The target is the flagellar protein FliT from Pseudothermotoga.

Target sequence: MKEIFEIEKQIDSLIEQHEYEKILNLLFQREKLIKNLSSIDKKIAQILVEADKVRIDKIKSHMAQIQQNALQTKNAESAIKLYRYISDSKGTRLDEKM

Starting nanobody, numbered sequentially along the chain: QVQLVESGGGSVQAGGSLRLSCAASGTIDDVYLMGWFRQAPGKEREGVAALDTDDGSTYYADSVKGRFTVSLDNAKNTVYLQMNSLKPEDTALYYCAALYAGPRYAPRHPFVFYWGQGTQVTVSA

Folding the sequences together gives this model.
Amino acid sequence: MKEIFEIEKQIDSLIEQHEYEKILNLLFQREKLIKNLSSIDKKIAQILVEADKVRIDKIKSHMAQIQQNALQTKNAESAIKLYRYISDSKGTRLDEKM
Amino acid sequence: QVQLVESGGGSVQAGGSLRLSCAASGTIDDVYLMGWFRQAPGKEREGVAALDTDDGSTYYADSVKGRFTVSLDNAKNTVYLQMNSLKPEDTALYYCAALYAGPRYAPRHPFVFYWGQGTQVTVSA
Repeated sequence: MKEIFEIEKQIDSLIEQHEYEKILNLLFQREKLIKNLSSIDKKIAQILVEADKVRIDKIKSHMAQIQQNALQTKNAESAIKLYRYISDSKGTRLDEKM
Repeated sequence: QVQLVESGGGSVQAGGSLRLSCAASGTIDDVYLMGWFRQAPGKEREGVAALDTDDGSTYYADSVKGRFTVSLDNAKNTVYLQMNSLKPEDTALYYCAALYAGPRYAPRHPFVFYWGQGTQVTVSA
């Protein structure tokens, strides 16, 4: 559980730095950690990762701003990959009902 | 600000039963999970039983399934742990815990565990 709390803290910091490829790596690591949790810890993690709903809205806002200010292709590509990963409704998401 | 007060610990012989109580007070509307953790000497704290305060779903450690039952009295804001068929391996300090996460979509709300003081359970052979 401590590793998952640290990943959550890092994700929020990396969103502000526009480091979207690093966020994707952390999300994959988080998914692997959650799979191996006990039922109680898995439920705690499910509640914790509800923050992804807020994160996806913030990333959408960042994507819109990048498009307005002349695109940085690398940042736009990384943000699109992260948005798609978080928005996937099957198999890998803890909360599929937004 | 959630306050948790445990009671019901004590000493019992193997095969016996105890019932732990945890009264919760304060800003409990945003408590999403309540339950029990335990820590034996020289071991890490582990989850024992938990209850989702929204839908009433229950979760148990494999070592206690079928022996322990967690329940909630909403009128008293009190969570219980009924412990049956106790074993010496169940000897530990038992903590009530509440997971407070605030409004589900609030971006700045901290994820917080509140803990009770703990109540000792001792099971002799």

All structures and outcomes here are computed by a structural model, so they are plausible but have not been checked by experiment.

## Variant 1: CDR2 and CDR3

Q: The starting nanobody is the reference. Its Ala50, in CDR2, rests on target Ile40, while in CDR3 Tyr105 grazes target Val54 and Pro107 lies against it. What does A50S/Y105N/P107V do?

A: The variant ranks lower, and the model cannot place it reliably on the target. Added polarity or the loss of a loop-stiffening proline could be responsible, but the three substitutions cannot be separated.

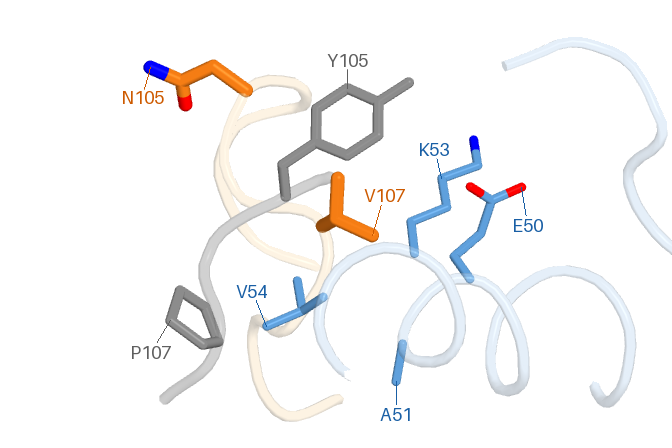
Y105N/P107V on the reference pose near target Glu50, Ala51, Lys53 and Val54, with old side chains gray, new ones orange and target residues blue. These views use one predicted model apiece and draw its polar contacts as dashes; the text goes by what most predictions agree on, which may be fewer bonds.

## Variant 2: Phenylalanine at 33

Q: Binder Leu33, in CDR1, sits against target Lys43 and Ile44. How does L33F fare?

A: It is inferior by the score, with no dependable docking position. Phenylalanine is also hydrophobic, but its rigid ring may not fit where the branched leucine does.

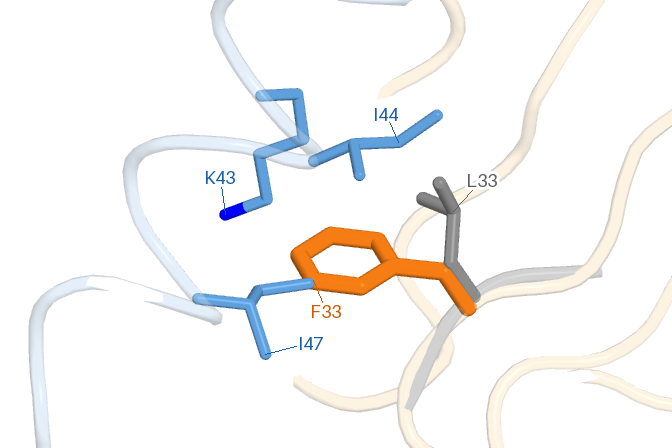
L33F on the reference pose, beside target Lys43, Ile44 and Ile47.

## Variant 3: Glycine at 99

Q: Binder Leu99, in CDR3, contacts target Ile47. What happens with L99G?

A: The variant comes out behind in the prediction, and its placement is uncertain. Removing the side chain probably costs a hydrophobic contact and may loosen the loop.

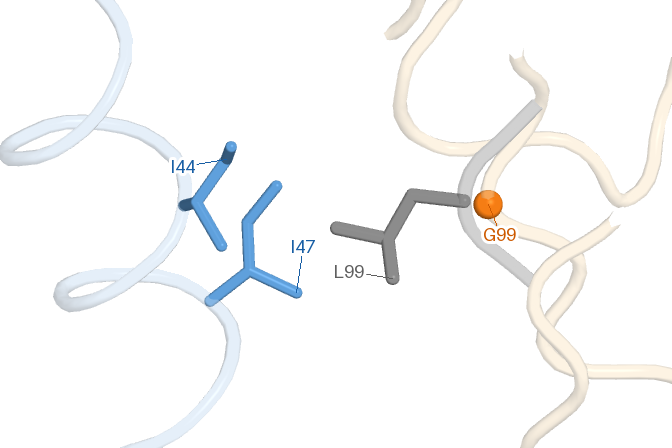
L99G on the reference pose, near target Ile44 and Ile47.

## Variant 4: Along CDR3

Q: Binder Leu99 meets target Ile47, Ala101 just brushes that residue, and Pro107 meets target Val54. What about L99I/A101G/P107A?

A: This combination ranks lower and yields no trustworthy complex. Isoleucine branches closer to the backbone than leucine, and the other two substitutions add flexibility, so together they may disturb the loop's shape.

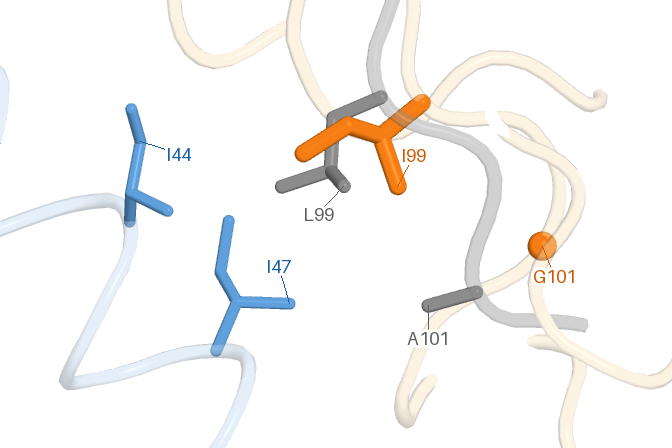
L99I/A101G on the reference pose, near target Ile44 and Ile47.

## Variant 5: CDR1 and CDR3

Q: Binder Leu33 touches target Lys43 and Ile44, Tyr105 grazes target Val54, and Phe113 in CDR3 rests on target Ile44. How does L33A/Y105F/F113E compare?

A: By the score it is inferior, and no arrangement is convincing. Target Ile44 would have one hydrophobic partner shortened and another replaced by a charge, a plausible though unisolated cause.

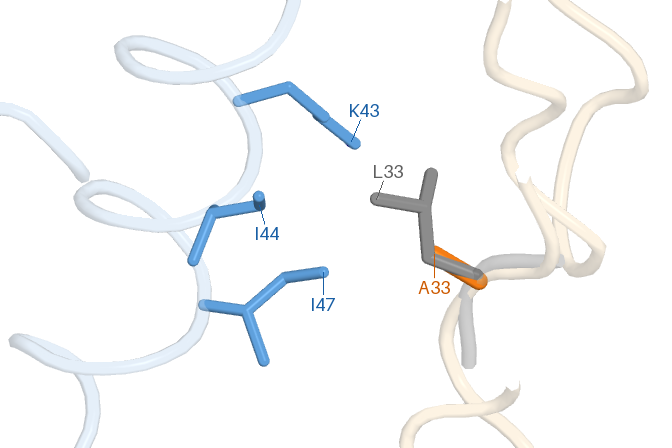
L33A on the reference pose, beside target Lys43, Ile44 and Ile47.

## Variant 6: Phenylalanine at 101

Q: Binder Ala101 makes only glancing contact with target Ile47. What is the effect of A101F?

A: The prediction puts it behind the reference, without a reliable pose. The position may lack room for a large side chain, even one that suits isoleucine chemically.

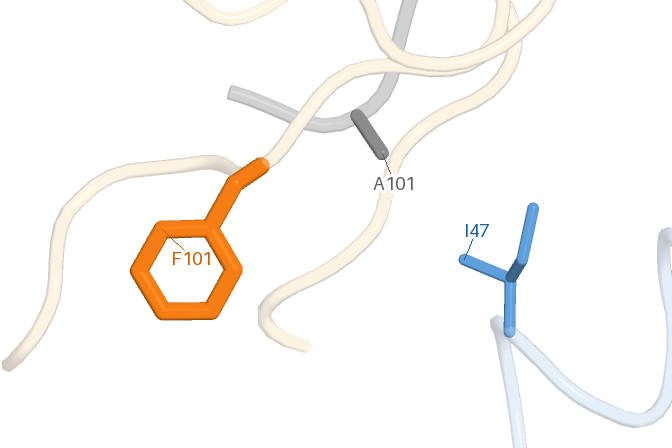
A101F beside target Ile47.

## Variant 7: Leucine at 52

Q: Binder Asp52, in CDR2, lies against target Lys43 and forms a salt bridge with it. How does D52L do?

A: It ranks lower, and the model is unsure where it docks. Leucine is similar in size but cannot pair with the lysine's charge, which suggests that the salt bridge matters.

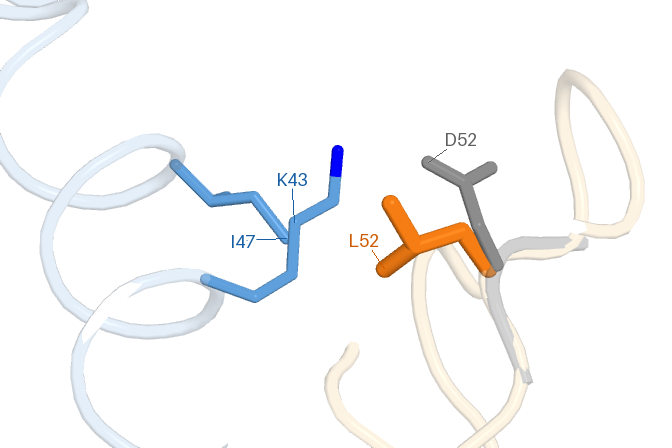
D52L on the reference pose, near target Lys43 and Ile47.

## Variant 8: Histidine at 33

Q: What if binder Leu33, next to target Lys43 and Ile44, takes the substitution L33H?

A: The result is inferior by the score, with no settled placement. A polar ring is probably a poor match for the isoleucine and the hydrocarbon stem of the lysine.

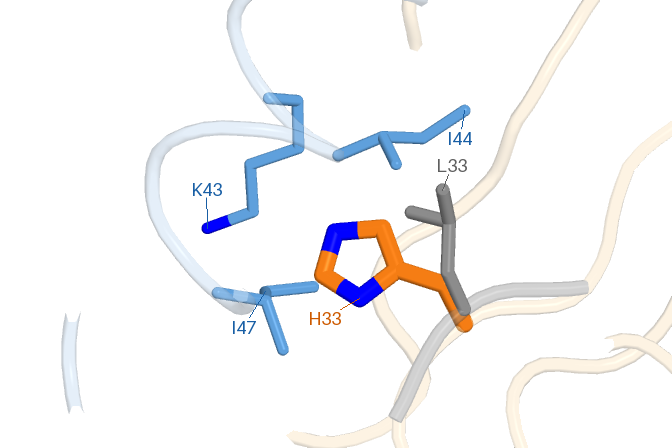
L33H on the reference pose, beside target Lys43, Ile44 and Ile47.

## Variant 9: Tyrosine at 33

Q: How does L33Y fare at the same contact with target Lys43 and Ile44?

A: It comes out behind, and its docking is unreliable. Phenylalanine, histidine and tyrosine all trail leucine here, so the site seems to prefer an aliphatic side chain to a flat ring.

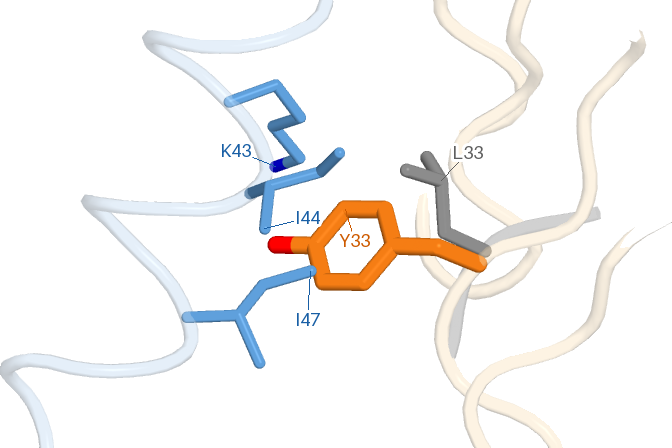
L33Y on the reference pose, beside target Lys43, Ile44 and Ile47.

## Variant 10: Glycine at 105

Q: Binder Tyr105 has only a slight contact with target Val54. What does Y105G do?

A: The variant ranks higher and becomes the reference. Gly105 makes no lasting contact with the target, but binder Arg108 now reaches target Val54. Glycine may let CDR3 settle more favorably, in a way that the asparagine and phenylalanine of earlier combinations might not.

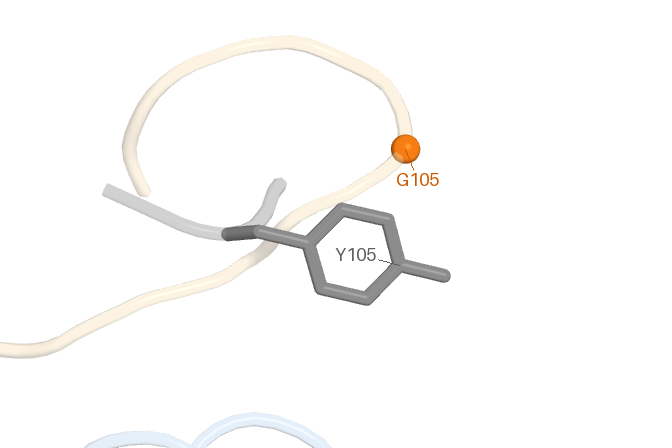
Y105G, with the old binder laid onto the new pose and no target residue close enough to draw.

## Variant 11: Side-chain sizes in CDR3

Q: Binder Pro103 and Ala106 have no steady partners, while Phe111 now touches target Phe5, Ile47, Leu48 and Ala51. What follows from P103F/A106W/F111A?

A: The variant is superior by the score, and all three substitutions enter the reference. The pose shifts. Phe103 lies on target Ile47, Glu50 and Ala51. Trp106 spreads across target Asp12, Ile15, Glu16, Val54, Arg55 and Lys58, with a hydrogen bond to Glu16. Ala111 keeps only target Phe5.

Elsewhere, binder Leu99 gains target Phe5 and Leu48, Arg108 trades target Val54 for a salt bridge with Asp12, and Tyr59 loses its contact with target Ser39. The new rings probably help by covering more helical surface, and the smaller residue 111 may permit the shift, but no single substitution can be credited.

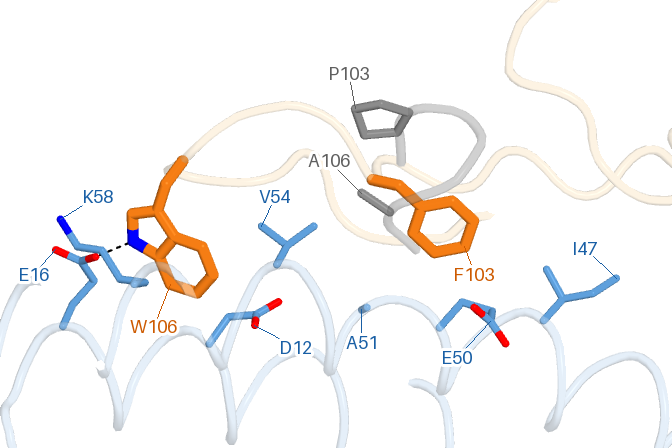
A106W and P103F, with the old binder laid onto the new pose, near target Asp12, Glu16, Ile47, Glu50, Ala51, Val54 and Lys58.

## Variant 12: Charges in three loops

Q: Binder Leu33 now touches target Ile47, and Asp52 pairs with target Lys43. Arg108 contacts target Ala51 and forms a salt bridge with Asp12, close to the like charge of target Arg55. How does L33E/D52E/R108F fare?

A: It ranks far lower, with no credible complex. A charge beside Ile47, a longer acid at Lys43 or the loss of polar bonding to Asp12 could each contribute.

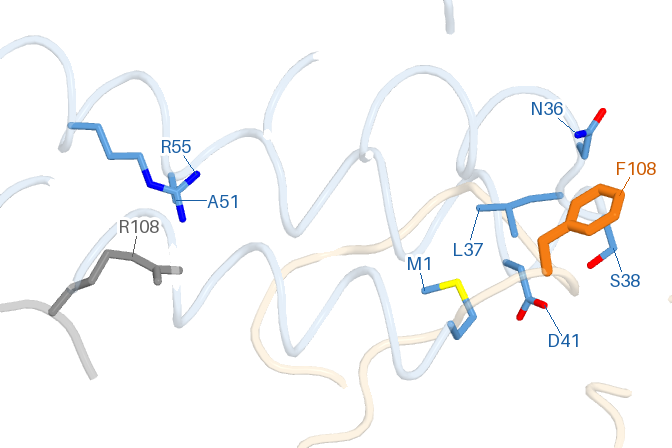
R108F on the reference pose, with target residues including Ala51 and Arg55.

## Variant 13: Positions 52, 106 and 110

Q: Binder Asp52 pairs with target Lys43, Trp106 covers the patch around target Glu16 and Val54, and Pro110 touches target Lys9. What does D52I/W106F/P110G do?

A: It falls far behind in the prediction and cannot be docked with confidence. Isoleucine cannot make the salt bridge, phenylalanine cannot donate tryptophan's hydrogen bond, and glycine may slacken the loop. Their separate costs are unknown.

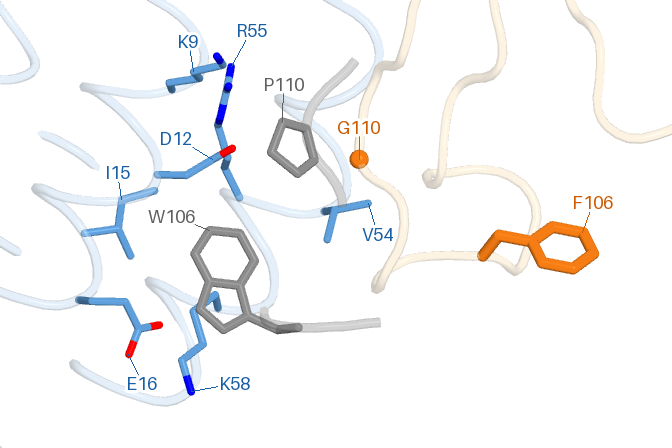
W106F/P110G on the reference pose, near target Lys9, Asp12, Ile15, Glu16, Val54, Arg55 and Lys58.

## Variant 14: Arginine at 101

Q: Binder Ala101 has no steady target contact in the current reference. What happens with A101R?

A: The variant is far inferior by the score. Arg101 finds no lasting partner either. Binder Arg108 regains target Val54, but Leu99 loses target Phe5, and Phe103 loses target Ile47 and Glu50. Taken with A101F, this suggests that bulk at 101 disrupts the packing of its neighbors.

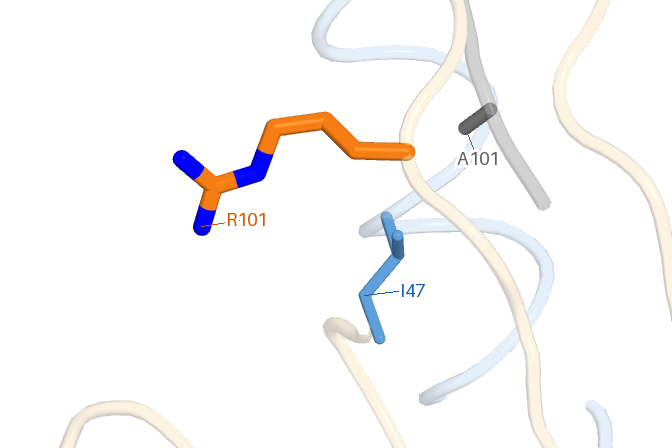
A101R near target Ile47.

## Variant 15: Glycine and two lysines

Q: Binder Asp52 pairs with target Lys43, Phe103 lies on target Ile47, Glu50 and Ala51, and Trp106 hydrogen-bonds to target Glu16 within its broad patch. How does D52G/F103K/W106K compare?

A: It ranks far lower, and its position on the target is unresolved. Lysines could in principle pair with the glutamates, but they probably cannot replace the rings' broad surfaces. The missing aspartate may add to the cost.

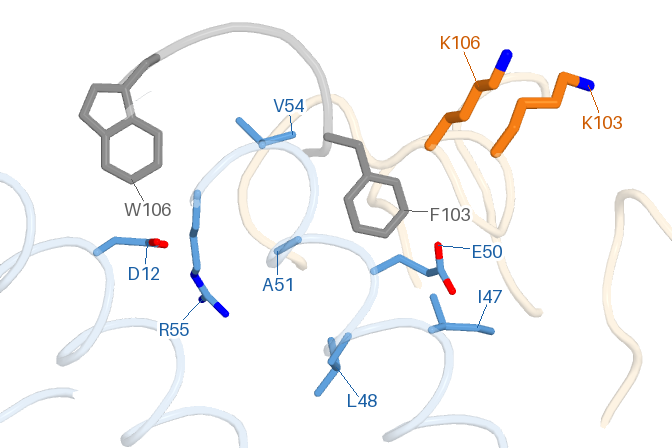
W106K and F103K on the reference pose, near target Asp12, Ile47, Glu50, Ala51, Val54 and Arg55.

## Variant 16: Positions 99, 103 and 106

Q: Binder Leu99 touches target Phe5, Ile44, Ile47 and Leu48. Phe103 also meets target Ile47, and Trp106 reaches from target Asp12 to Lys58. What about L99G/F103P/W106R?

A: The prediction leaves it far behind, with no dependable pose. Three hydrophobic side chains are replaced at once, which likely strips much of CDR3's packing. Arg106 might also be repelled by target Arg55 and Lys58.

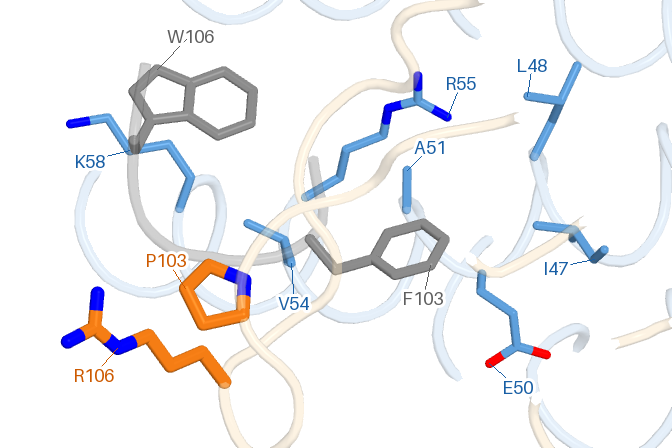
W106R and F103P on the reference pose, near target Ile47, Glu50, Ala51, Val54, Arg55 and Lys58.

## Variant 17: Glutamate at 113

Q: Binder Phe113 rests against target Phe5 and Ile44. What does F113E do alone?

A: By the score it is far inferior, and the model finds no firm placement. A carboxylate is costly to bury against nonpolar residues, which probably explains this result and may have contributed in variant 5.

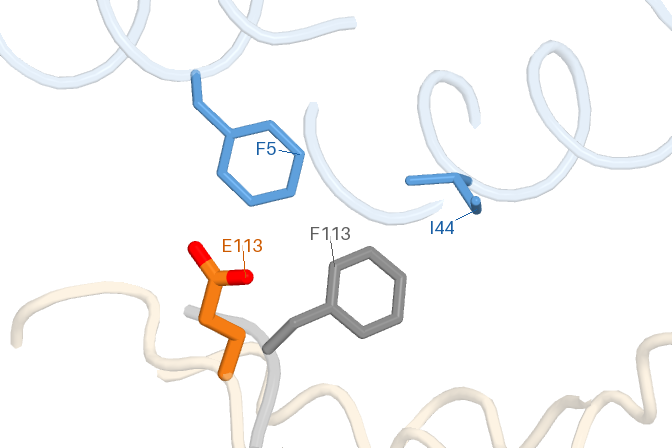
F113E on the reference pose, beside target Phe5 and Ile44.

## Variant 18: Tyrosine at 108

Q: Binder Arg108 touches target Ala51 and forms a salt bridge with target Asp12, with target Arg55 nearby. How does R108Y fare?

A: It comes out ahead and becomes the reference. Tyr108 hydrogen-bonds to target Asp12 and Arg55 and lies against Asp12, Ala51 and Val54. Binder Ala111 moves from target Phe5 to Leu48, Leu99 loses target Phe5, and Pro110 loses target Lys9.

Tyrosine likely relieves the repulsion from Arg55, and its hydroxyl can both donate and accept hydrogen bonds. The phenylalanine in variant 12 lacks that group, though its accompanying substitutions prevent a clean comparison.

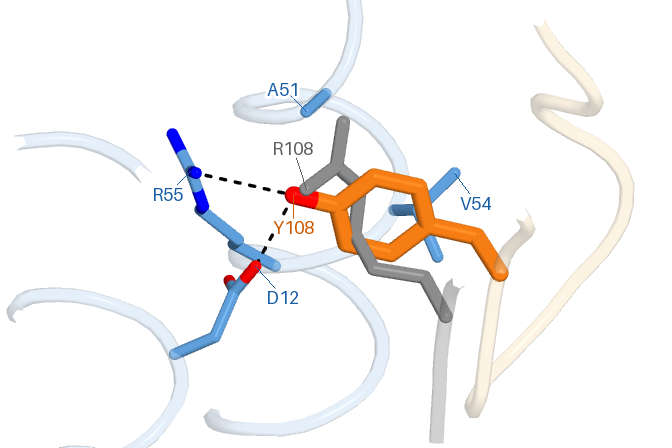
R108Y among target Asp12, Ala51, Val54 and Arg55.

## Variant 19: Isoleucine at 111

Q: Binder Ala111 touches target Leu48. What is the effect of A111I?

A: The variant ranks far lower, so alanine stays. Ile111 reaches both target Ile47 and Leu48, but the pose shifts, binder Leu99 loses target Leu48, and Phe113 loses target Phe5. The larger side chain appears to gain its contact by displacing its neighbors.

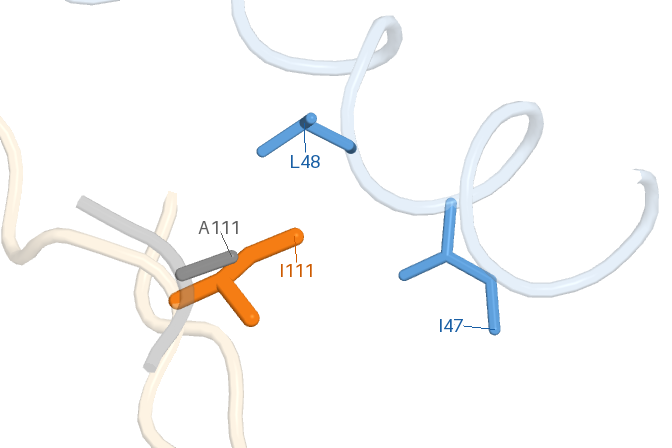
A111I beside target Ile47 and Leu48.

## The resulting design

Variant 18 is the best overall, carrying P103F/Y105G/A106W/R108Y/F111A. It ranks far higher than the starting nanobody, and its interface is predicted with confidence.

Final sequence: QVQLVESGGGSVQAGGSLRLSCAASGTIDDVYLMGWFRQAPGKEREGVAALDTDDGSTYYADSVKGRFTVSLDNAKNTVYLQMNSLKPEDTALYYCAALYAGFRGWPYHPAVFYWGQGTQVTVSA

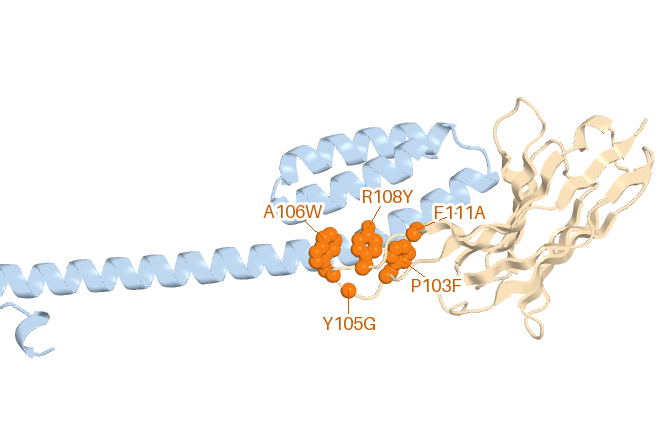
The final complex, with the target pale blue, the binder pale orange and side chains that differ from the start as orange spheres.

## What the predictions favor against FliT

The predictions favor hydrophobic cover for target Phe5, Ile44, Ile47 and Leu48, supplied by binder Tyr32, Leu33, Leu99, Phe103 and Phe113. At one edge, binder Asp52 pairs with target Lys43, Tyr59 rests on target Ile40 and Lys43, and Tyr60 makes a backbone hydrogen bond to target Ser39. Every variant that replaces Asp52 ranks lower, although only leucine is tried alone.

The mixed surface around target Asp12, Glu16, Val54 and Arg55 appears to suit aromatic side chains that also form hydrogen bonds, namely binder Trp106 and Tyr108. In this pose, small residues are favored at binder positions 101, 105 and 111.

The predictions argue against rings at binder position 33, removing the leucine at 99, a negative charge at 113, a positive charge beside target Arg55, and added bulk at 101 or 111.